# Editing a nanobody against an Ig-like domain-containing protein

Target sequence: MPFSVRPVIEPFHLPPSVQMGQRLSITCTVVKGDPPISLRWLRDERDLPKDGDVRIHNLADYSSTLLFDPVKPEHRANYTCVASNEAGSERHSAAMVIHGMHTTTT

Starting nanobody, numbered sequentially like the target: QVQLAESGGGLVQPGGSLRLSCSASGGDIFLYRMGWYRQAPGKQRELVASIEPGGSDDTNYADSVKGRFTISRDNVEKRVYLEMNNLKPEDTAVYYCNADSQTDDYWGQGTQVTVSS

Computed backbone of the complex, before any changes:
């Protein structure tokens, strides 16, 4: 079986409720898979904005971290890590749910 | 660090064809979204075509070139191609090869394409 091993992402999750104004990170780690490994982030199935305020920090070829500093209301989204190599692709997603008071005071 | 070099530009008559090539060194193009952009004098640089990183060959095209242009890549030879058919004067521009990994953004120096009678 001398295939290239396809990526396997260690499952990650976000807190059930995230506070606005805090710092937060999401780390995608590929625990199996032959290099080279491409890691990319999607926000609601689209590329992250290149000029946005969410930063990406990569460690070696197998780990990628999204950084939110600070968390803002517009960061509410589903974030997907896509890992690919010559053998295939794997995806893992986590939804950011931002805690906030919905107050209808007028 | 990835270095990109374009070739294949030139002067061609309307309706003609050209094939642009982009060679990469210093990195593995598998890791990058590879793209062709163009910039005509006095205009903003615009995406022409791109191909997603990894083993997927998912492609994107500007509406103005769909059906006429084809992007492809060869990960082994570290080359990206743009086949341009049925060229129009509006396609006249400097064409740039791009490699983008969400954290890194590399550009070639460009190759001139001129479509004129």
């Amino acid at each position: 079986m001398p295939f290239s091993v396809r990526p396997v992402i260690e499952p990650f999750h976000l807190p059930p409720s995230v506070q606005m104004g805090q710092r937060l990170s999401i780390t995608c780690t590929v625990v199996k898979g032959d290099p080279p490994i491409s890691l990319r982030w999607l926000r609601d199935e689209r590329d992250l904005p290149k000029d946005g305020d969410v930063r990406i920090h990569n460690l070696a070829d197998y780990s990628s971290t999204l950084l939110f500093d600070p968390v803002k209301p517009e960061h509410r989204a589903n974030y997907t890590c896509v890992a690919s190599n010559e053998a295939g692709s794997e995806r893992h997603s986590a939804a950011m749910v931002i805690h906030g008071m919905h107050t209808t005071t007028t | 660090q990835v270095q990109l070099a374009e070739s294949g530009g030139g002067l061609v008559q309307p309706g003609g064809s050209l094939r642009l090539s982009c060679s990469a060194s210093g990195g593995d193009i598998f890791l990058y979204r590879m793209g062709w952009y163009r910039q005509a004098p006095g205009k903003q640089r615009e995406l022409v075509a791109s191909i997603e990183p990894g083993g997927s060959d998912d492609t994107n095209y500007a509406d103005s070139v769909k059906g006429r242009f084809t992007i492809s890549r060869d990960n082994v030879e570290k080359r990206v191609y743009l086949e341009m058919n049925n060229l129009k004067p509006e396609d006249t521009a400097v064409y740039y090869c791009n490699a983008d990994s969400q954290t890194d953004d590399y550009w070639g120096q460009g190759t001139q394409v001129t479509v004129s009678s």

All structures and binding changes here are computed predictions, not measurements.

## Mutant 1

Problem: Suppose the binder carries R33→Y/Q102→D. Does it bind more poorly?

Solution: Yes, far more poorly, by prediction. In the starting parent sequence, binder R33 in CDR1 forms a salt bridge with target D47. Binder Q102 in CDR3 lies against target R40 and I56 and hydrogen-bonds to the target's W41 backbone. The mutant cannot be placed reliably, and either edit could be responsible.

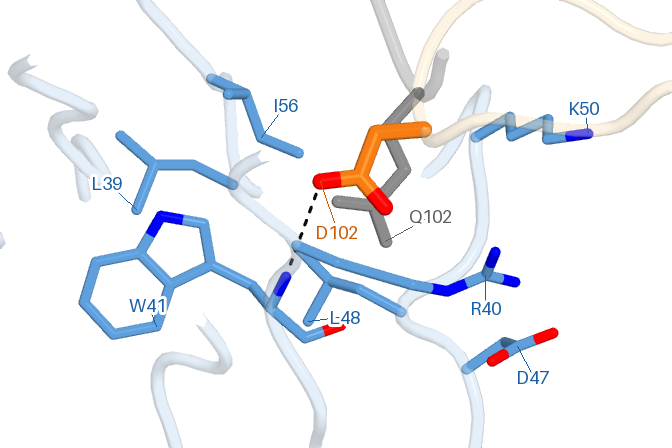
Q102→D near target R40, W41 and I56, with the old side chain gray, the new one orange and target residues blue. These views use one predicted model apiece and draw its polar contacts as dashes; the text goes by what most predictions agree on, which may be fewer bonds.

## Mutant 2

Problem: Does R33→H cost the binder anything?

Solution: Yes, predicted binding is weaker, and no dependable pose emerges. Histidine is shorter than arginine and mostly uncharged, so it probably cannot maintain the salt bridge to target D47.

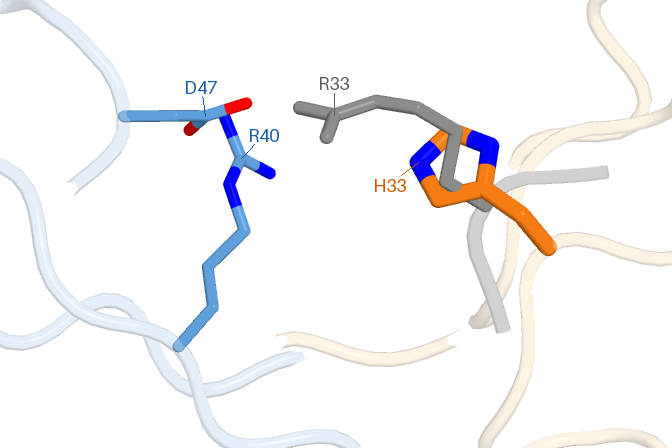
R33→H beside target R40 and D47.

## Mutant 3

Problem: Is P53→A/D104→E a favourable change to the binder?

Solution: Yes, it is predicted to be favourable, and both edits enter the parent sequence. In CDR2, proline rests on target R40, whereas alanine only grazes target S38 and R40. Binder position 104, previously without a steady contact, gains a backbone hydrogen bond to target K50, and binder T103 gains a hydrogen bond to target N58. CDR3 may sit better, though neither edit is tested alone.

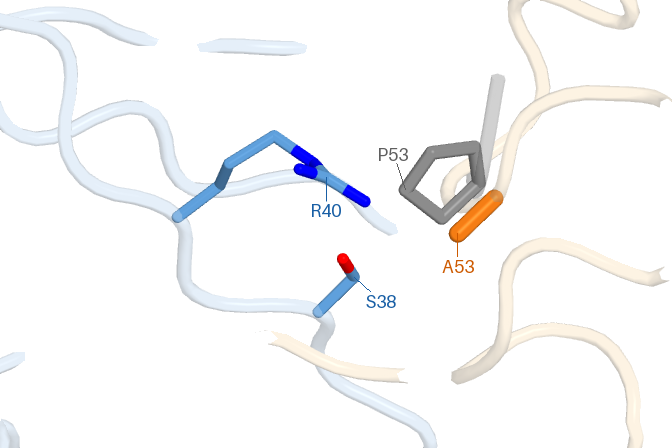
P53→A beside target S38 and R40.

## Mutant 4

Problem: Is binding better after binder edits D28→S/S101→Q, or not?

Solution: No, it is modelled as worse. Position 28 loses its contact with target P36. Position 101 trades a backbone hydrogen bond to target K50 for glancing contact with target R40 and N58, while binder F30 leaves target S84. Any of these losses might contribute.

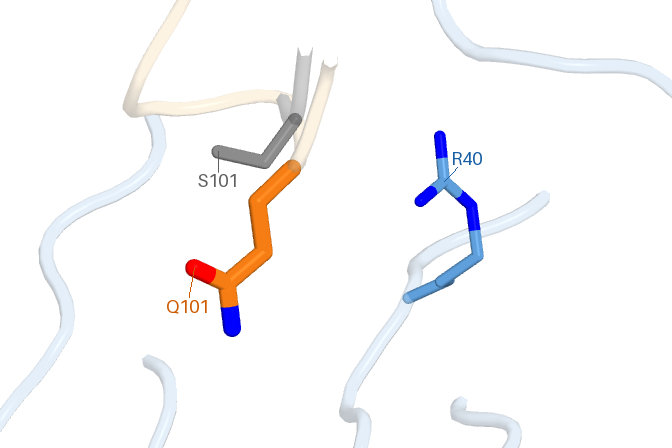
S101→Q near target R40.

## Mutant 5

Problem: Suppose R33→K/Q102→S is present. Does the nanobody become a poorer binder?

Solution: Yes, a far poorer one is predicted, with no trustworthy pose. Lysine keeps the charge that pairs with target D47, but serine may be too short to reach the target's W41 backbone as glutamine does. This pair alone cannot separate the effects.

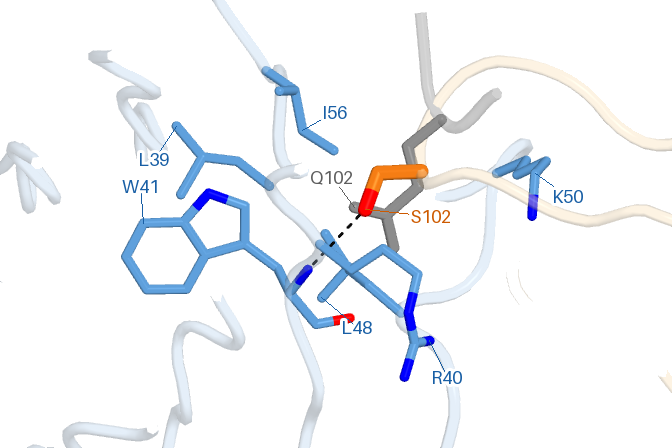
Q102→S near target R40, W41 and I56.

## Mutant 6

Problem: Does R33→K/T103→L cost the binder anything?

Solution: No, computed binding roughly holds, and the parent sequence stays unchanged. Binder K33 preserves the salt bridge to target D47 and leans on target R40. Binder L103 touches target I56 and N58 without threonine's hydrogen bond to the latter, and binder L31 loses target P36. Lysine's acceptability here points suspicion at Q102→S in mutant 5.

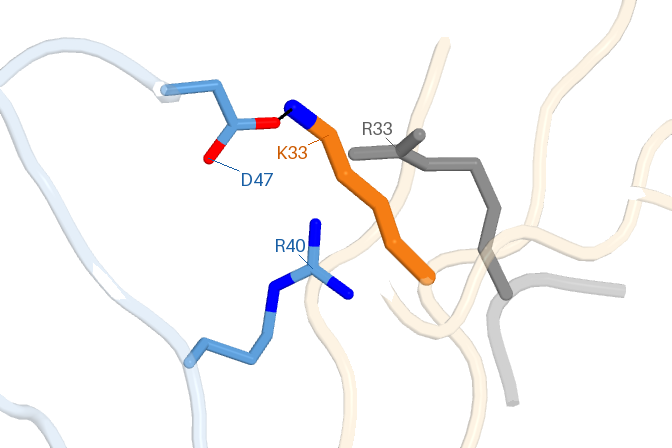
R33→K beside target R40 and D47.

## Mutant 7

Problem: Could you say whether F30→Y/Q102→S is favourable for the binder?

Solution: It is predicted to be strongly unfavourable. Binder F30 in CDR1 normally covers target P36, S38, S84 and N85, but the mutant's placement is uncertain. Serine at 102 again accompanies a large loss, although tyrosine's added hydroxyl could also matter.

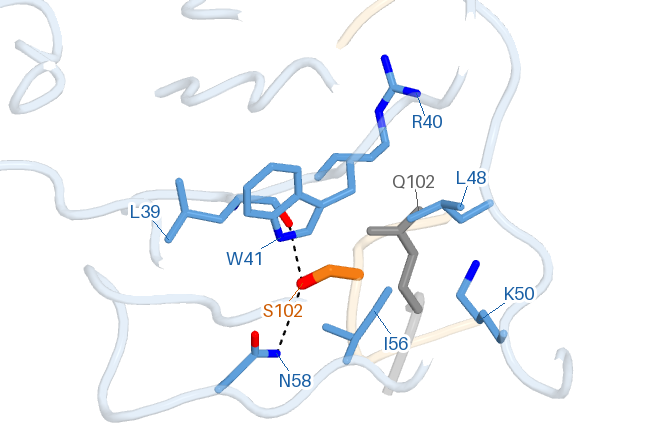
Q102→S near target R40, W41, I56 and N58.

## Mutant 8

Problem: Does the nanobody bind better after D28→I/S101→W, or not?

Solution: No, modelled binding is far worse. In the parent sequence, D28 touches target P36 and the S101 backbone hydrogen-bonds to target K50. Bulky tryptophan might crowd CDR3, but without a reliable pose this remains a guess.

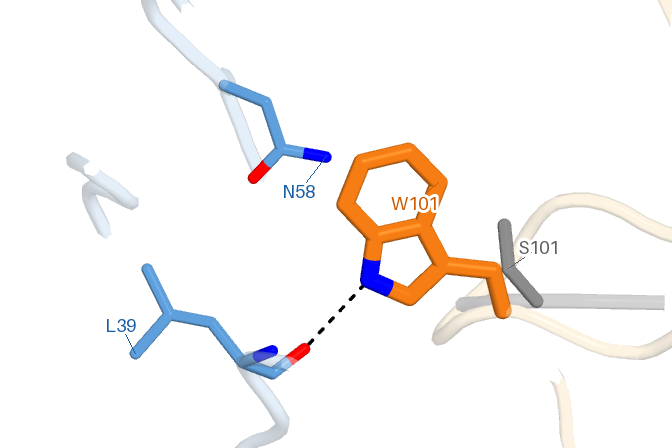
S101→W near target L39 and N58.

## Mutant 9

Problem: Suppose the binder has D100→L/S101→D. Does binding suffer?

Solution: Yes, the predicted loss is large, and no convincing complex emerges. Leucine cannot form the salt bridge that binder D100 makes with target K50. An acid placed one position later apparently fails to compensate, and may itself do harm.

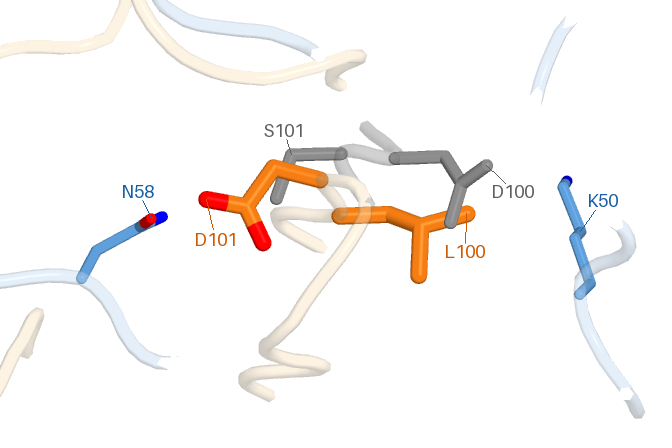
D100→L/S101→D near target K50 and N58.

## Mutant 10

Problem: Do binder edits D100→T/T103→D cost us any binding?

Solution: Yes, computed binding falls, and the new contacts are uncertain. Position 100 loses the charge that attracts target K50, while position 103 acquires one where threonine meets the target's hydrophobic I56. Either could be costly.

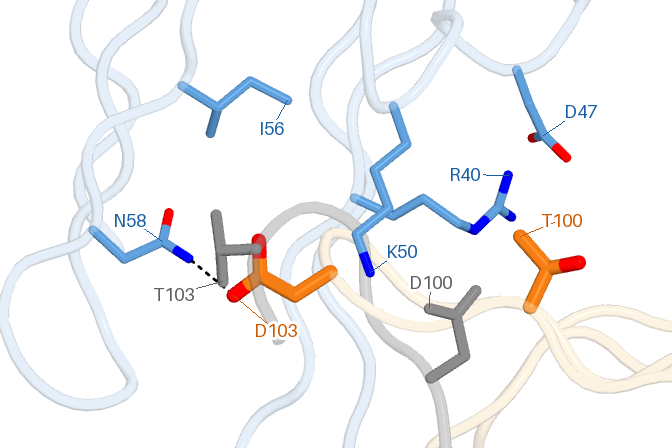
D100→T/T103→D near target R40, K50, I56 and N58.

## Mutant 11

Problem: Is Q102→K a favourable edit to the binder?

Solution: No, it is very unfavourable in the prediction, which offers no reliable pose. Lysine replaces the amide that suits the target's W41 backbone with a positive charge that target R40 may repel.

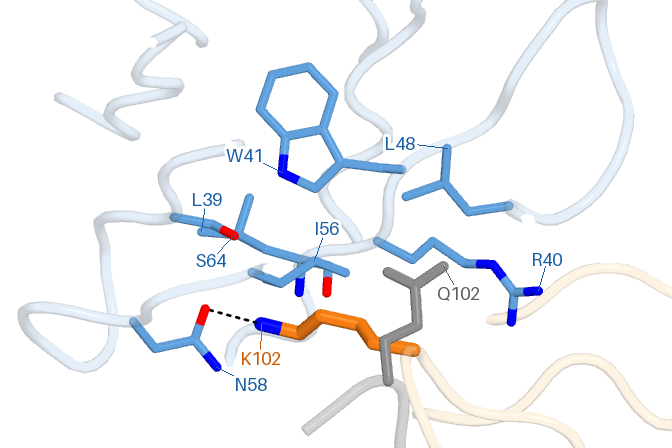
Q102→K near target R40, W41 and I56.

## Mutant 12

Problem: Is binding better after G54→A in the binder's CDR2, or not?

Solution: No, it is expected to be worse. Alanine presses on target S38 and S84, which glycine only brushes, but binder F30 loses its own contact with target S84. The added methyl group may therefore displace a more useful interaction.

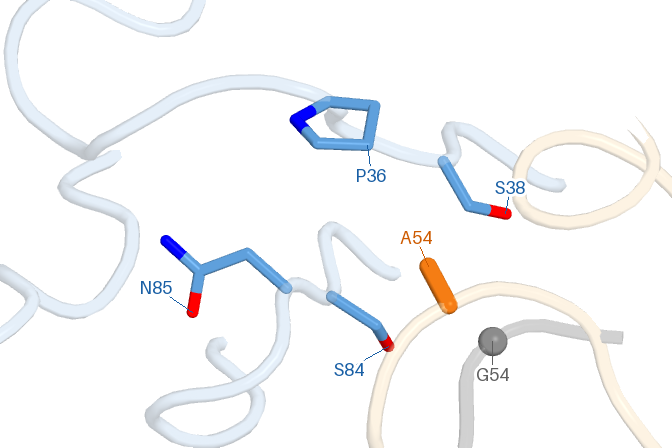
G54→A near target S38 and S84.

## Mutant 13

Problem: Suppose F30→I is present. Does the nanobody become a poorer binder?

Solution: No, a far better one is predicted, and I30 joins the parent sequence. Phenylalanine contacts target P36, S38, S84 and N85, whereas isoleucine contacts target P36 and E86. Binder L31 loses target S38, but binder G55 gains a backbone-to-backbone hydrogen bond with target N85, and binder D100 gains a salt bridge to target R40. The smaller hydrophobic side chain probably lets the other loops settle.

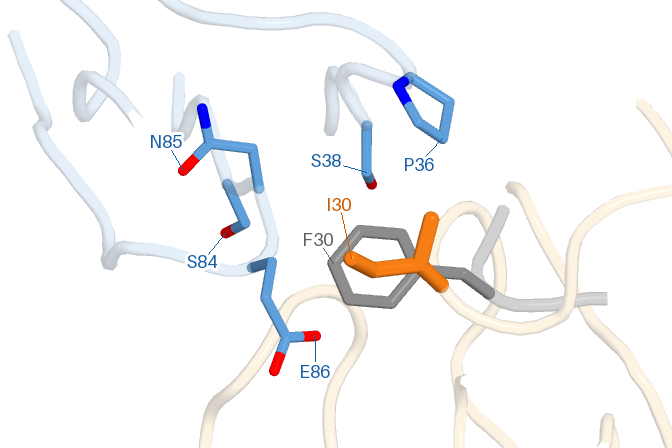
F30→I among target P36, S38, S84, N85 and E86.

## Mutant 14

Problem: Does I30→L/Q102→N cost the binder anything?

Solution: No, it gains predicted binding, and both edits are carried forward. Leucine keeps target P36 and E86 and adds N85. The shorter asparagine retains glutamine's contacts and also rests against target W41.

Binder L31 regains target S38, and the binder's S101 backbone hydrogen-bonds to target K50. Against this, binder D28 slips from target P36, and binder D100 nears the like-charged target D47. Neither edit can be credited separately.

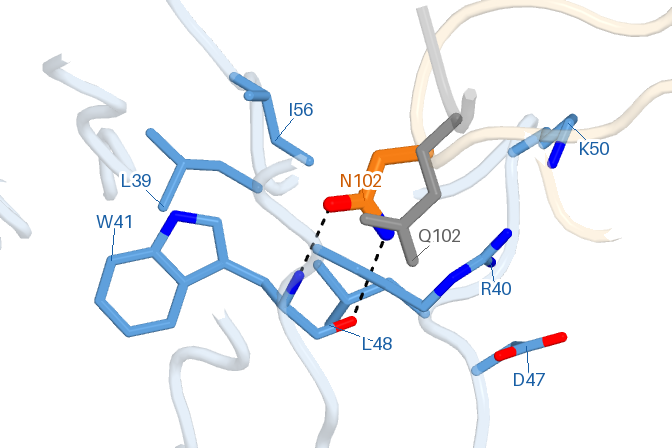
Q102→N near target R40, W41 and I56.

## Mutant 15

Problem: Would you call R33→Q favourable for the binder?

Solution: No, modelled binding drops sharply. Arginine lies against target R40, despite their like charges, and pairs with target D47. Neutral glutamine hardly reaches either. Together with the histidine and lysine results, this suggests that position 33 needs both length and positive charge.

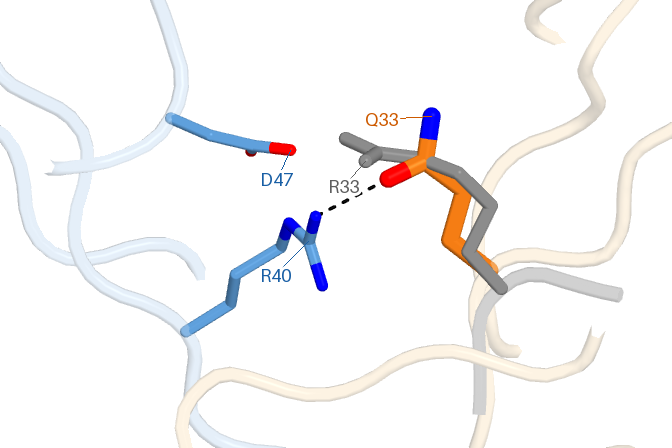
R33→Q beside target R40 and D47.

## Mutant 16

Problem: Is binding better after binder edits D28→N/S101→F, or not?

Solution: No, it is computed to be far worse, with no dependable placement. Binder D28 now only skims target P36, so the likelier cause is phenylalanine disturbing the CDR3 backbone that meets target K50. However, position 101 is never edited alone.

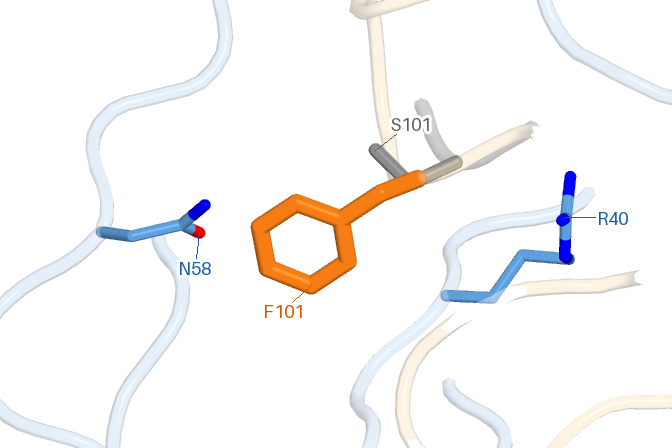
S101→F laid onto the parent sequence's pose, near target R40 and N58.

## Mutant 17

Problem: Suppose the binder's CDR2 carries E52→R. Is binding poorer?

Solution: Yes, predicted binding is much poorer, and the pose is unresolved. Glutamate's faint contact with target R40 does not explain so large a loss, though reversing the charge there could introduce repulsion.

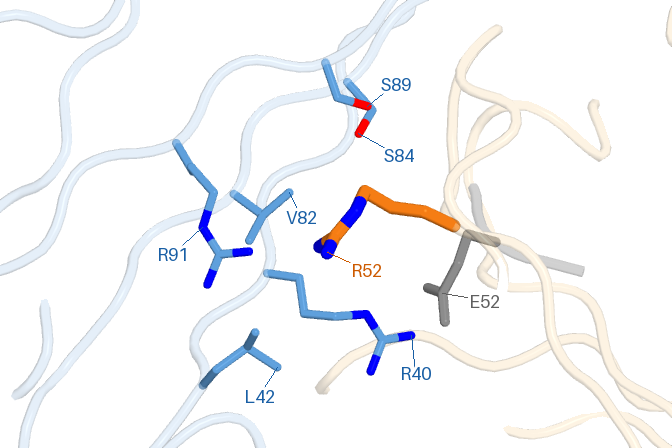
E52→R near target R40, V82 and R91.

## Mutant 18

Problem: Does D100→Y cost the binder anything?

Solution: Yes, a great deal of predicted binding. Aspartate forms salt bridges with target R40 and K50, whereas tyrosine merely rests on target R40 and D47. Binder L30, S101 and N102 each lose a contact. Binder E52 gains a salt bridge to target R40 and contact with target V82, and binder S56 meets target G88, but these apparently cannot compensate.

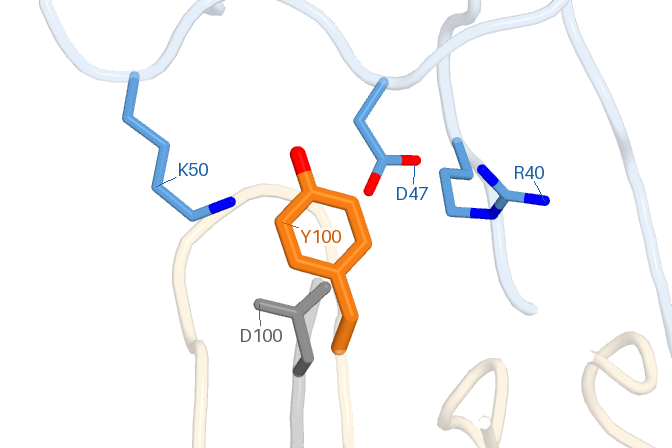
D100→Y near target R40, D47 and K50.

## What this target wants

The best design is mutant 14, which carries F30→L/P53→A/Q102→N/D104→E and is predicted to bind far better than the start.

Final sequence: QVQLAESGGGLVQPGGSLRLSCSASGGDILLYRMGWYRQAPGKQRELVASIEAGGSDDTNYADSVKGRFTISRDNVEKRVYLEMNNLKPEDTAVYYCNADSNTEDYWGQGTQVTVSS

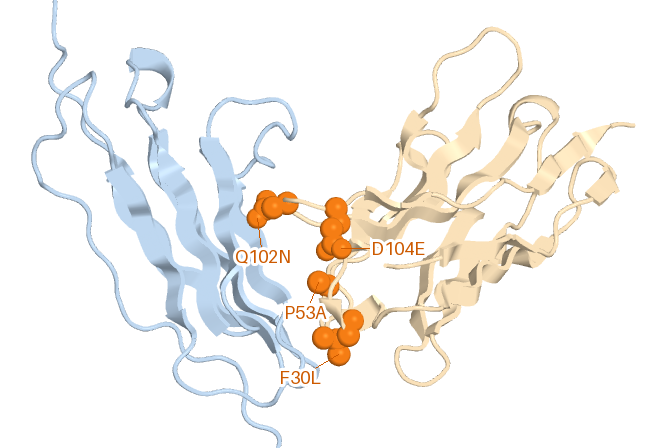
The final complex, with the target pale blue, the binder pale orange and side chains that differ from the start as orange spheres.

The predictions favour complementary charges: a long, positive side chain at binder position 33 for target D47, and aspartate at binder position 100 for target R40 and K50. They also favour a neutral amide at binder position 102, hydrogen-bonded to the target's W41 backbone. Aliphatic side chains at binder positions 30 and 31 suit the patch around target P36, and exchanging the ring at 30 for isoleucine is the only gain traced to a single edit.

On the binder, the predictions favour keeping glycine at 54 and, less certainly, serine at 101. They argue against neutralising 33 or 100, placing positive charge at 52 or 102, and accepting extra packing at the expense of established salt bridges.